Student: The target is bacterial peptide deformylase: MRHKEIRVFPDPVLREKAQEVKRFDEGIREVIQRMRRIMQEAEGIGLAAPQIGILQRIIVGDTGEERVAIVNPEILQAEGEDVMEEGCLSIPGVYIEIRRPTWIKVRGIDENGDEREWEIEGLLARVVQHEIDHLNGTLIVDYLSAREYMRFQREYDRLMKDEES

The starting design is a 68-residue minibinder: SFLTEEEKIIAAIDDFLEKNKDFLLKHAPRIYFKRVKQKNEEIDFDSKVKLFLILLDNFNYYKKKEAQ

This is the structural model for those sequences.
């Protein structure tokens, strides 16, 4: 079941560049809390604010073992690589194999308003990189070749028409 | 003939982008400028087509909204 608050492909909001949060305040905390609730209700492990129509640079991740909320995330370093299949709450039914660094160093503002650096590896590192892509208008399907992208569009259109029946 | 298959495809895409410039600038200016203004960068054929396909998604989305 798709979550009603999550914007889905091809909603143009998913292609916009999210804006830097200039002042951390209670409004930002409320956005983080809303994002965590929506992510949990949709049974996802990551969410970026543009996916709920908020063009601010805010991401959350929760793998079950580790969780994070980062405002204005910036990857400072990235090492290693692995290929894993990724899905996206904003592109239901689509799974893409993506090569990503396995370890990252990230700077940003935590949910308490404090600037921090995180060193993250494994699944959470992949989730954070996926969510940062959303802040730049990048979707997992952008990792496909042009021919694969056209095939995805046809298959996705078919899937969405079948849901309407 | 005078053009490769890839050059014919790019020419058709560029013609579409020019014919629909005002609409695309209204609804997807950032992506439009990224696709159109990077003439002198080494952007391969695959990347040029992908940026167009992303623009086409936005174009079709807003055309549906306009018709409603």

Where do they meet?

Tutor: Binder helix 3 lies against target P12, R15 and the stretch from D142 to Q153, while helix 2 reaches target R15 and K17. All structures and binding changes here are computed predictions, not lab measurements.

Student: Binder I31 rests against target R15, and Y61 against target P12. Is I31R with Y61K likely to make the binder stickier?

Tutor: No, it's predicted to be far less sticky, with no reliable placement on the target. Two added positive charges may suit this proline and arginine patch poorly. The starting design remains the current lead.

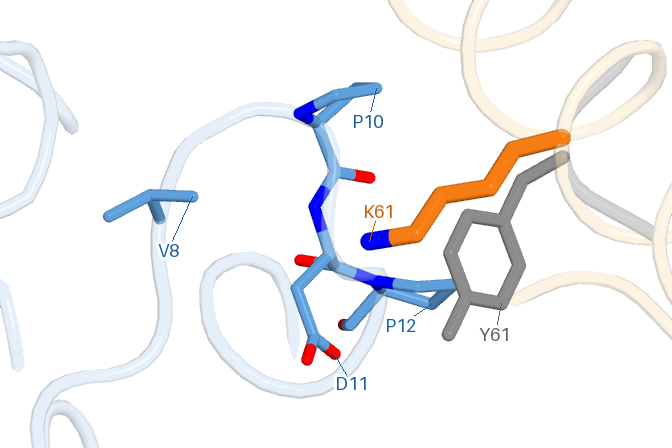
Y61K overlaid on the earlier pose, with the old side chain gray, the new one orange, and target V8, P10, D11 and P12 blue. Only one of the repeated predictions is pictured each time, with dashes for its possible hydrogen bonds; only those that persist from model to model count as bonds in the text.

Student: Binder S1 has no stable contact, and N58 only grazes target P12 and R15. Would I regret ordering S1N with N58V?

Tutor: No, predicted binding improves, making this mutant the current lead. V58 settles against target P12. Valine plausibly suits that nonpolar ring better than asparagine, though S1N may contribute.

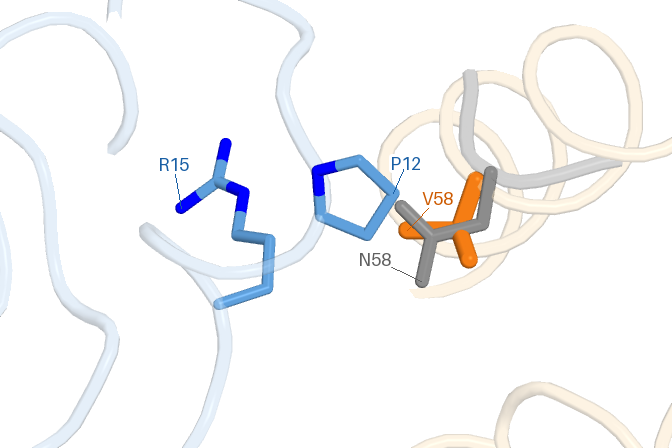
N58V beside target P12 and R15.

Student: Binder I54 touches target R15 and Y149, and Y62 touches target P12. Tell me if I54V with Y62F compromises binding.

Tutor: Yes, predicted binding is weaker, and the pose becomes uncertain. The edits remove only a methyl group and a hydroxyl, which suggests that at least one matters to the fit.

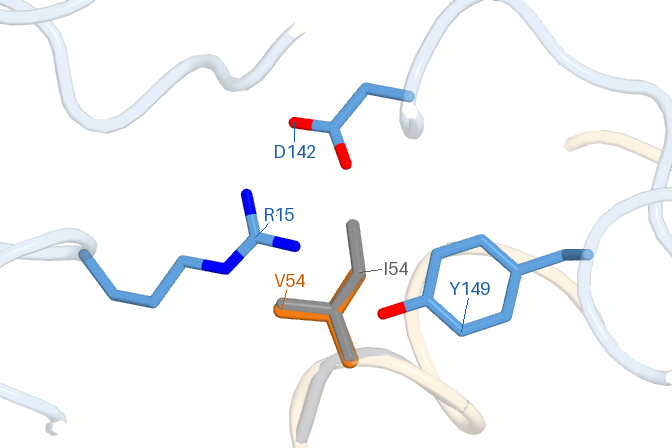
I54V beside target R15, D142 and Y149.

Student: Binder I31 meets target R15, while D46 lies against target S145 and A146, hydrogen-bonding to the latter's backbone. Would swapping the current lead for I31V with D46N improve our hit?

Tutor: No, a large setback is predicted, with no dependable pose. Aspartate may suit the backbone NH at the start of that target helix better than asparagine, but the smaller valine could also cost packing.

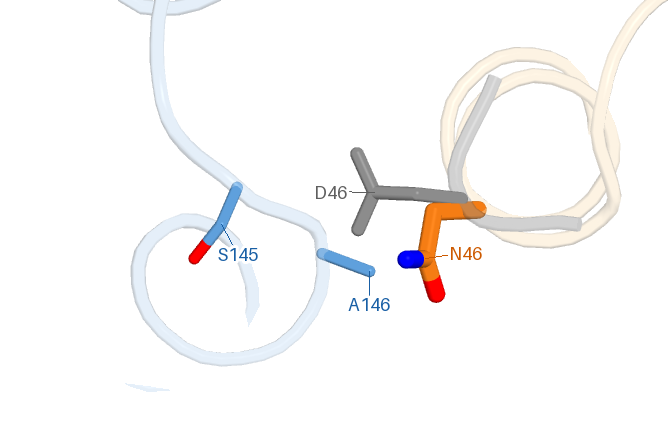
D46N beside target S145 and A146.

Student: Binder R30 and D46 hydrogen-bond to the target backbone at R15 and A146, D57 bonds to target Y149 and Q153, and Y61 covers target P10 to P12. Is the R30L, D46N, D57N, Y61H mutant a poorer binder?

Tutor: Yes, it's predicted to be far poorer, and it finds no convincing position. Altering three hydrogen-bonding residues and a packing ring probably disturbs too much at once.

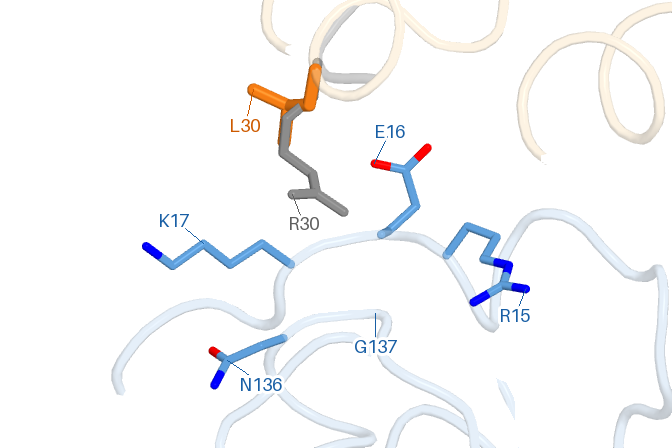
R30L overlaid on the earlier pose, near target R15, E16 and K17.

Student: Binder R30 bonds to target R15's backbone, and K50 to the backbone of target D142 and L144. Would ordering R30Y with K50F give me a better binder?

Tutor: No, the prediction is a much worse one, with its placement unresolved. Phenylalanine cannot donate lysine's hydrogen bonds, a likely cost, although R30Y may share the blame.

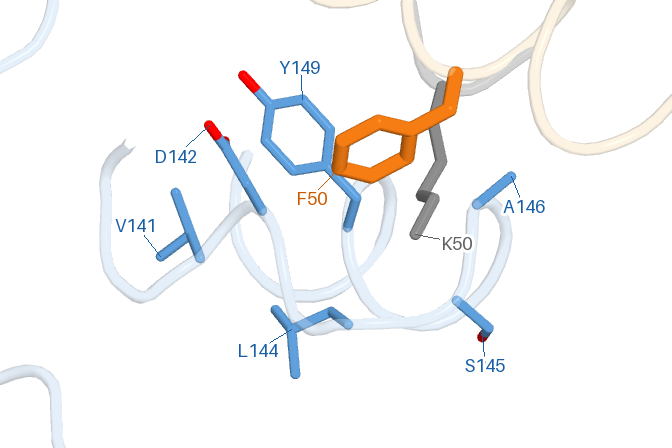
K50F near target D142, L144, S145 and A146.

Student: Binder F33 and K39, in helix 2, make no lasting target contact. Is F33N with K39R likely to make it stickier?

Tutor: Yes, it's predicted to be stickier and becomes the current lead. Neither new residue holds onto the target either, so the contacts don't explain the gain.

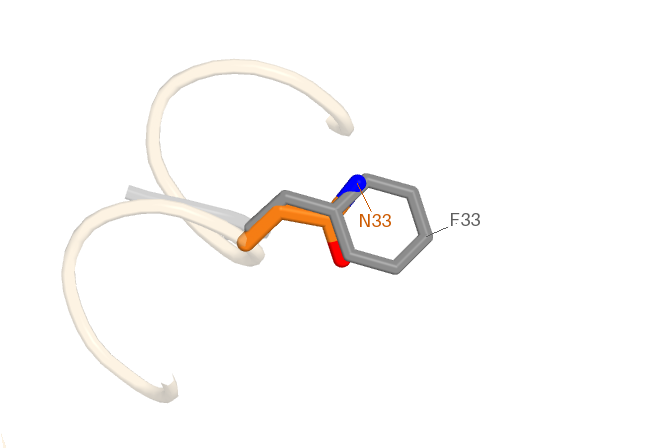
F33N, with no target residue close enough to be drawn.

Student: Binder D46 and K50 hold the target backbone, at A146 and at D142 and L144 respectively. Is D46S with K50E something I'd regret ordering?

Tutor: Probably; modelled binding gets far worse, and no clear pose emerges. Glutamate would face backbone oxygens with a negative charge, and serine may be too short to replace aspartate.

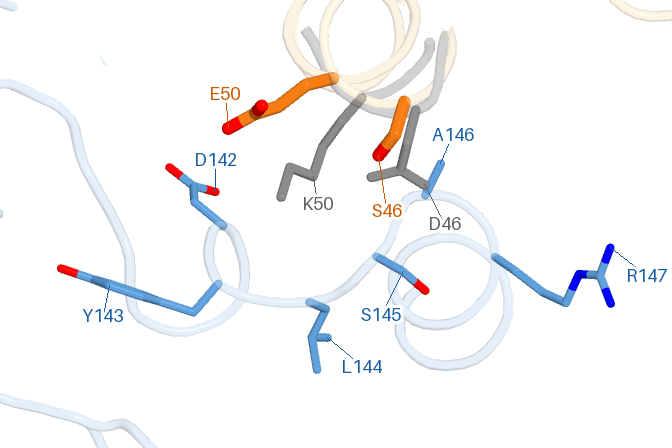
K50E and D46S overlaid on the earlier pose, near target D142 through R147.

Student: Binder R30, D46 and D57 bond to target R15, A146 and the Y149 and Q153 pair, while Y61 covers target P10 to P12. Does combining R30K, D46Q, D57T and Y61I compromise binding?

Tutor: Yes, severely in the prediction, leaving no trustworthy pose. The polar replacements can still form hydrogen bonds, so their reach or charge may be unsuitable, or the lost ring may be responsible.

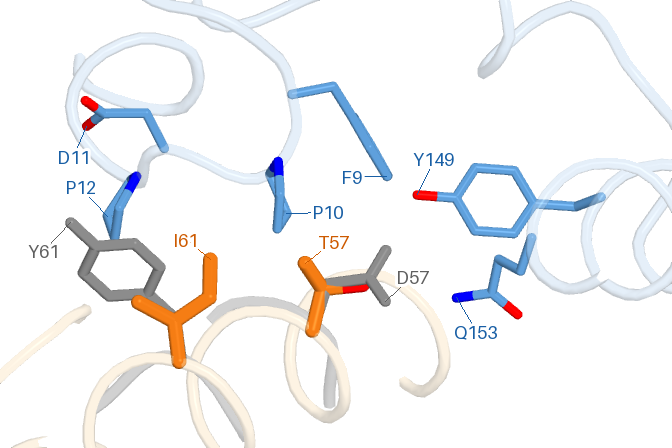
D57T and Y61I overlaid on the earlier pose, near target F9 through P12, Y149 and Q153.

Student: Binder L53 nestles against target A146, Y149 and M150, and I54 against target R15 and Y149. Would switching to L53D with I54T improve our hit?

Tutor: No, it's a major predicted setback, without a settled pose. Putting charged and polar groups into this largely nonpolar contact probably costs both packing and favorable interactions with water.

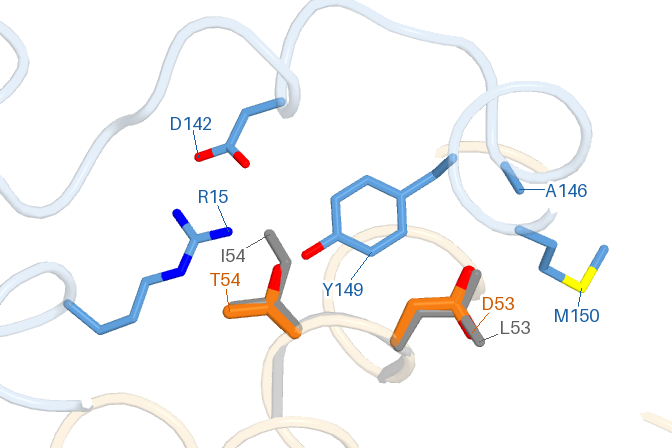
I54T and L53D overlaid on the earlier pose, near target R15, A146, Y149 and M150.

Student: Binder K34, in helix 2, has no regular target partner. Is the K34D mutant a poorer binder than the current lead?

Tutor: No, it's predicted to bind better and becomes the current lead. D34 just brushes target K17, so reversing the charge may turn repulsion into attraction. Other contacts shift too: binder I31 gains target P12 and E16, R30 loses target K17 and its bond to R15, and I54 loses target Y149. Binder R35 also nears the like-charged target R15.

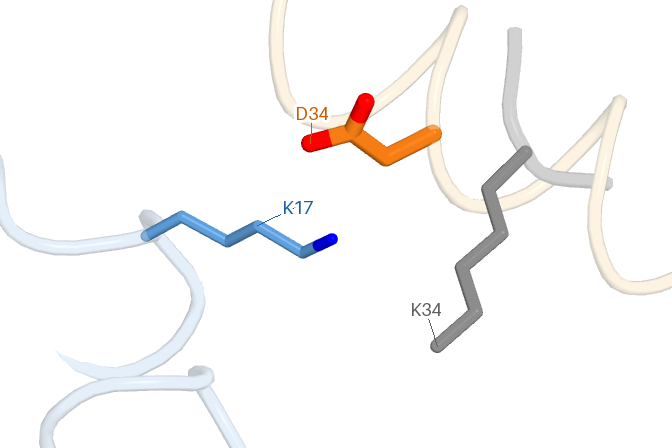
K34D near target K17, with the old binder overlaid on the new pose.

Student: Binder I31 now touches target P12, R15 and E16, and R35 bonds to the backbone of target R15 and G137. Binder V49 and L53 share target A146. Would ordering I31M, R35V, V49P and L53Y together give me a better binder?

Tutor: No, a far worse one is expected, and its position is uncertain. Proline may distort helix 3, and valine cannot make arginine's side-chain hydrogen bonds, but no single cause is isolated.

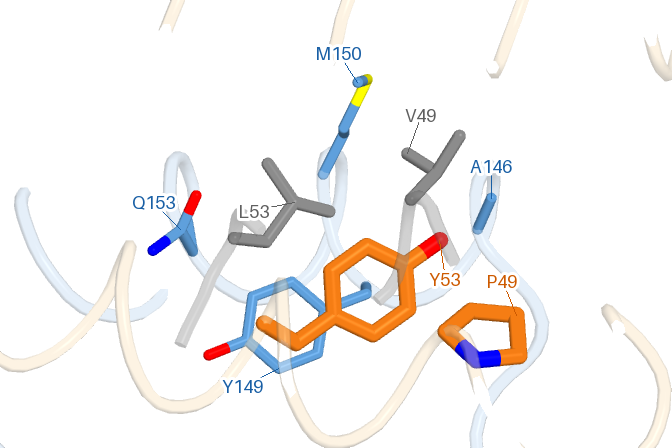
L53Y and V49P near target A146, Y149, M150 and Q153.

Student: Binder R30 now forms a salt bridge with target E16, which I31 also touches. Binder D34 skims target K17, and D46 bonds to target A146. Are R30Y, I31F, D34E and D46S together likely to make it stickier?

Tutor: No, it's computed to be much less sticky. Y30 lies against target K17, F31 meets target R15 and G137, E34 has no stable partner, and S46 hardly reaches target A146. Binder R35 loses its bond to target G137, and K50 its contact with target S145. The new aromatic packing apparently cannot repay the lost polar interactions.

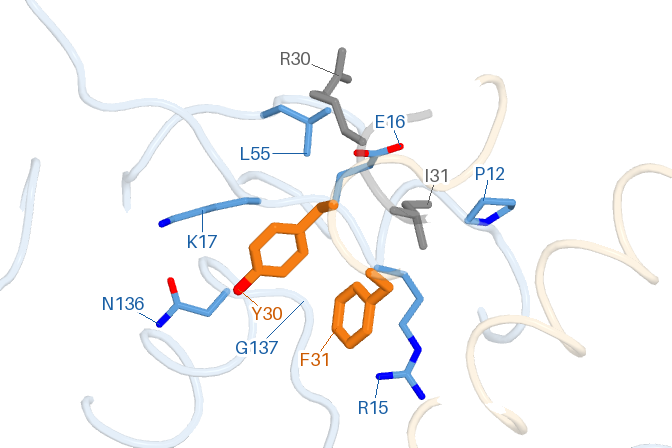
I31F and R30Y near target P12, R15, E16, K17 and G137.

Student: Binder K50 bonds to target D142 and L144, and D57 to target Y149 and Q153. Binder L53 touches target A146, Y149 and M150, and Y62 target P12. Tell me if K50R, L53M, D57N and Y62D together compromise binding.

Tutor: Yes, predicted binding falls sharply, with no credible pose. Aspartate would offer target P12 little nonpolar surface, and the three milder edits may also spoil the geometry.

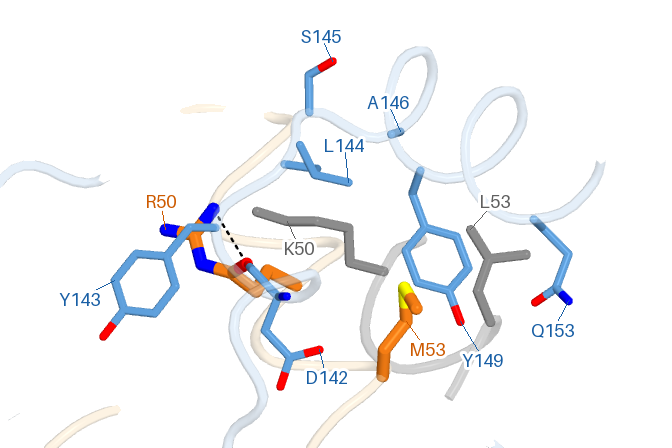
K50R and L53M near target D142, L144, A146 and Y149.

Student: Binder Y61 spans target P10, D11 and P12. Would swapping the current lead for Y61L improve our hit?

Tutor: No, this edit alone brings a large predicted setback and an unreliable pose. Being hydrophobic seems insufficient here; the patch probably needs tyrosine's broad ring, its hydroxyl, or both.

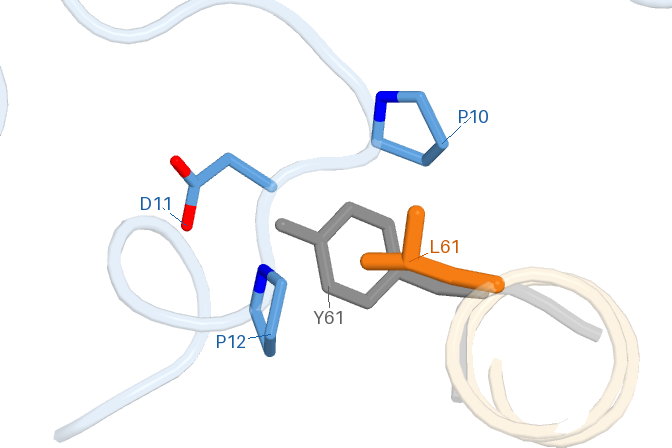
Y61L beside target P10, D11 and P12.

Student: Binder A12 in helix 1, I43 in a loop, and L51 and K65 in helix 3 all lack persistent target contacts. Is the A12R, I43K, L51I, K65L mutant a poorer binder?

Tutor: No, it's modelled as a better binder and becomes the current lead. The new residues also lack persistent contacts, so the interface offers no explanation.

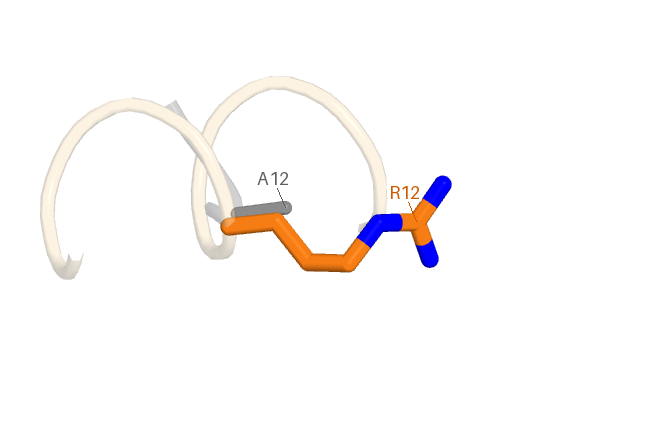
A12R, with no target residue near enough to show.

Student: Binder D57 hydrogen-bonds to target Y149 and Q153. Would ordering D57K give me a better binder than I have now?

Tutor: No, a worse one is predicted. K57 reaches target F9 and P10 and forms a salt bridge with target D157, while binder L53 loses target A146 and V58 loses target P12. The new bridge seems worth less than the original bonds and packing.

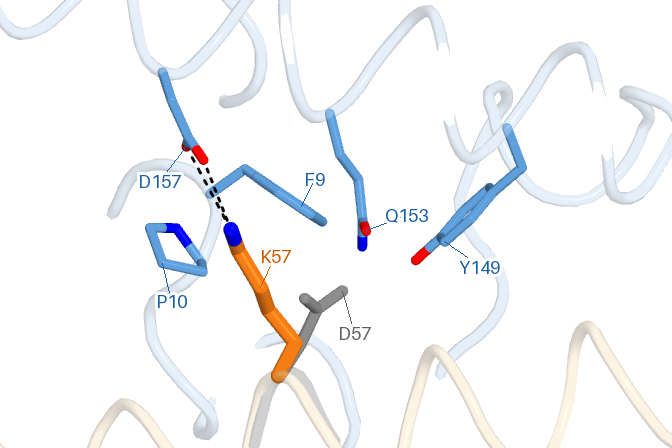
D57K near target F9, P10, Y149, Q153 and D157.

Student: Binder D34 grazes target K17, L53 touches target A146, Y149 and M150, I54 meets target R15, and D57 bonds to target Y149 and Q153. Are D34A, L53W, I54P and D57V together likely to make it stickier?

Tutor: No, it's predicted to be far less sticky, with no well-defined pose. Proline may kink helix 3, tryptophan may crowd the interface, and valine cannot replace aspartate's hydrogen bonds.

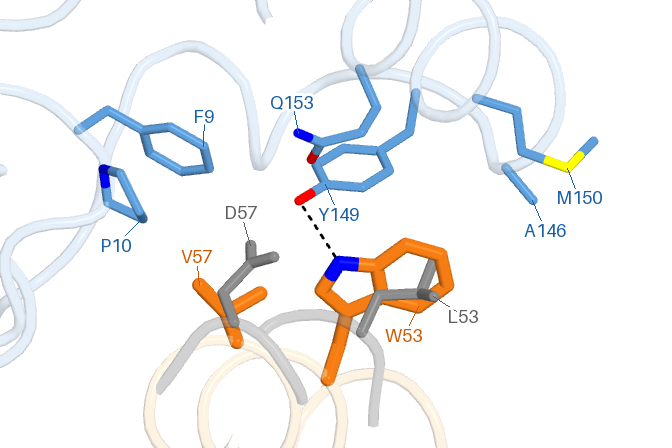
L53W and D57V near target A146, Y149, M150 and Q153.

Student: Which design comes out best overall?

Tutor: The current lead, carrying S1N, A12R, F33N, K34D, K39R, I43K, L51I, N58V and K65L. It has a confidently modelled interface and is predicted to bind far better than the start.

Its sequence is: NFLTEEEKIIARIDDFLEKNKDFLLKHAPRIYNDRVKQRNEEKDFDSKVKIFLILLDVFNYYKKLEAQ

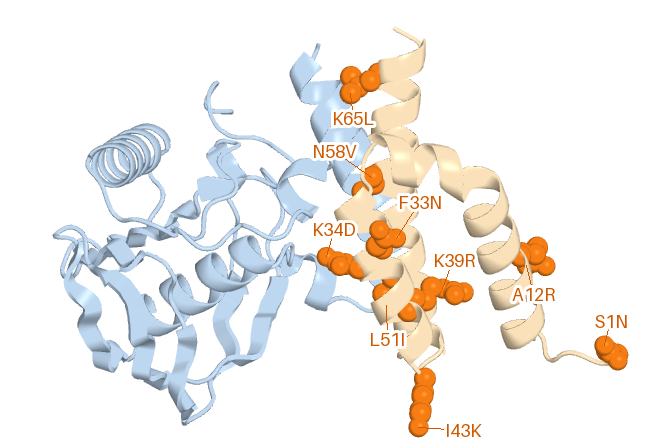
The final complex, with the target pale blue, the binder pale orange, and side chains that differ from the start as orange spheres.

Student: So what does this target want from a binder?

Tutor: The predictions favor a nonpolar face on helix 3: binder V49 and L53 by target A146, I54 against target R15, and V58, Y61 and Y62 around target P12. They also favor well-placed polar partners: binder D46 and K50 for the target backbone, and D57 for target Y149 and Q153. On helix 2, they favor binder R30 and I31 by target E16, with aspartate at 34 near target K17.

Single edits support the choices at binder positions 34, 57 and 61; the rest are inferred from contacts and combined edits. The predictions argue against putting proline in helix 3, adding charge to its nonpolar contacts, reversing the charges of its hydrogen-bonding residues, or giving up tyrosine at 61.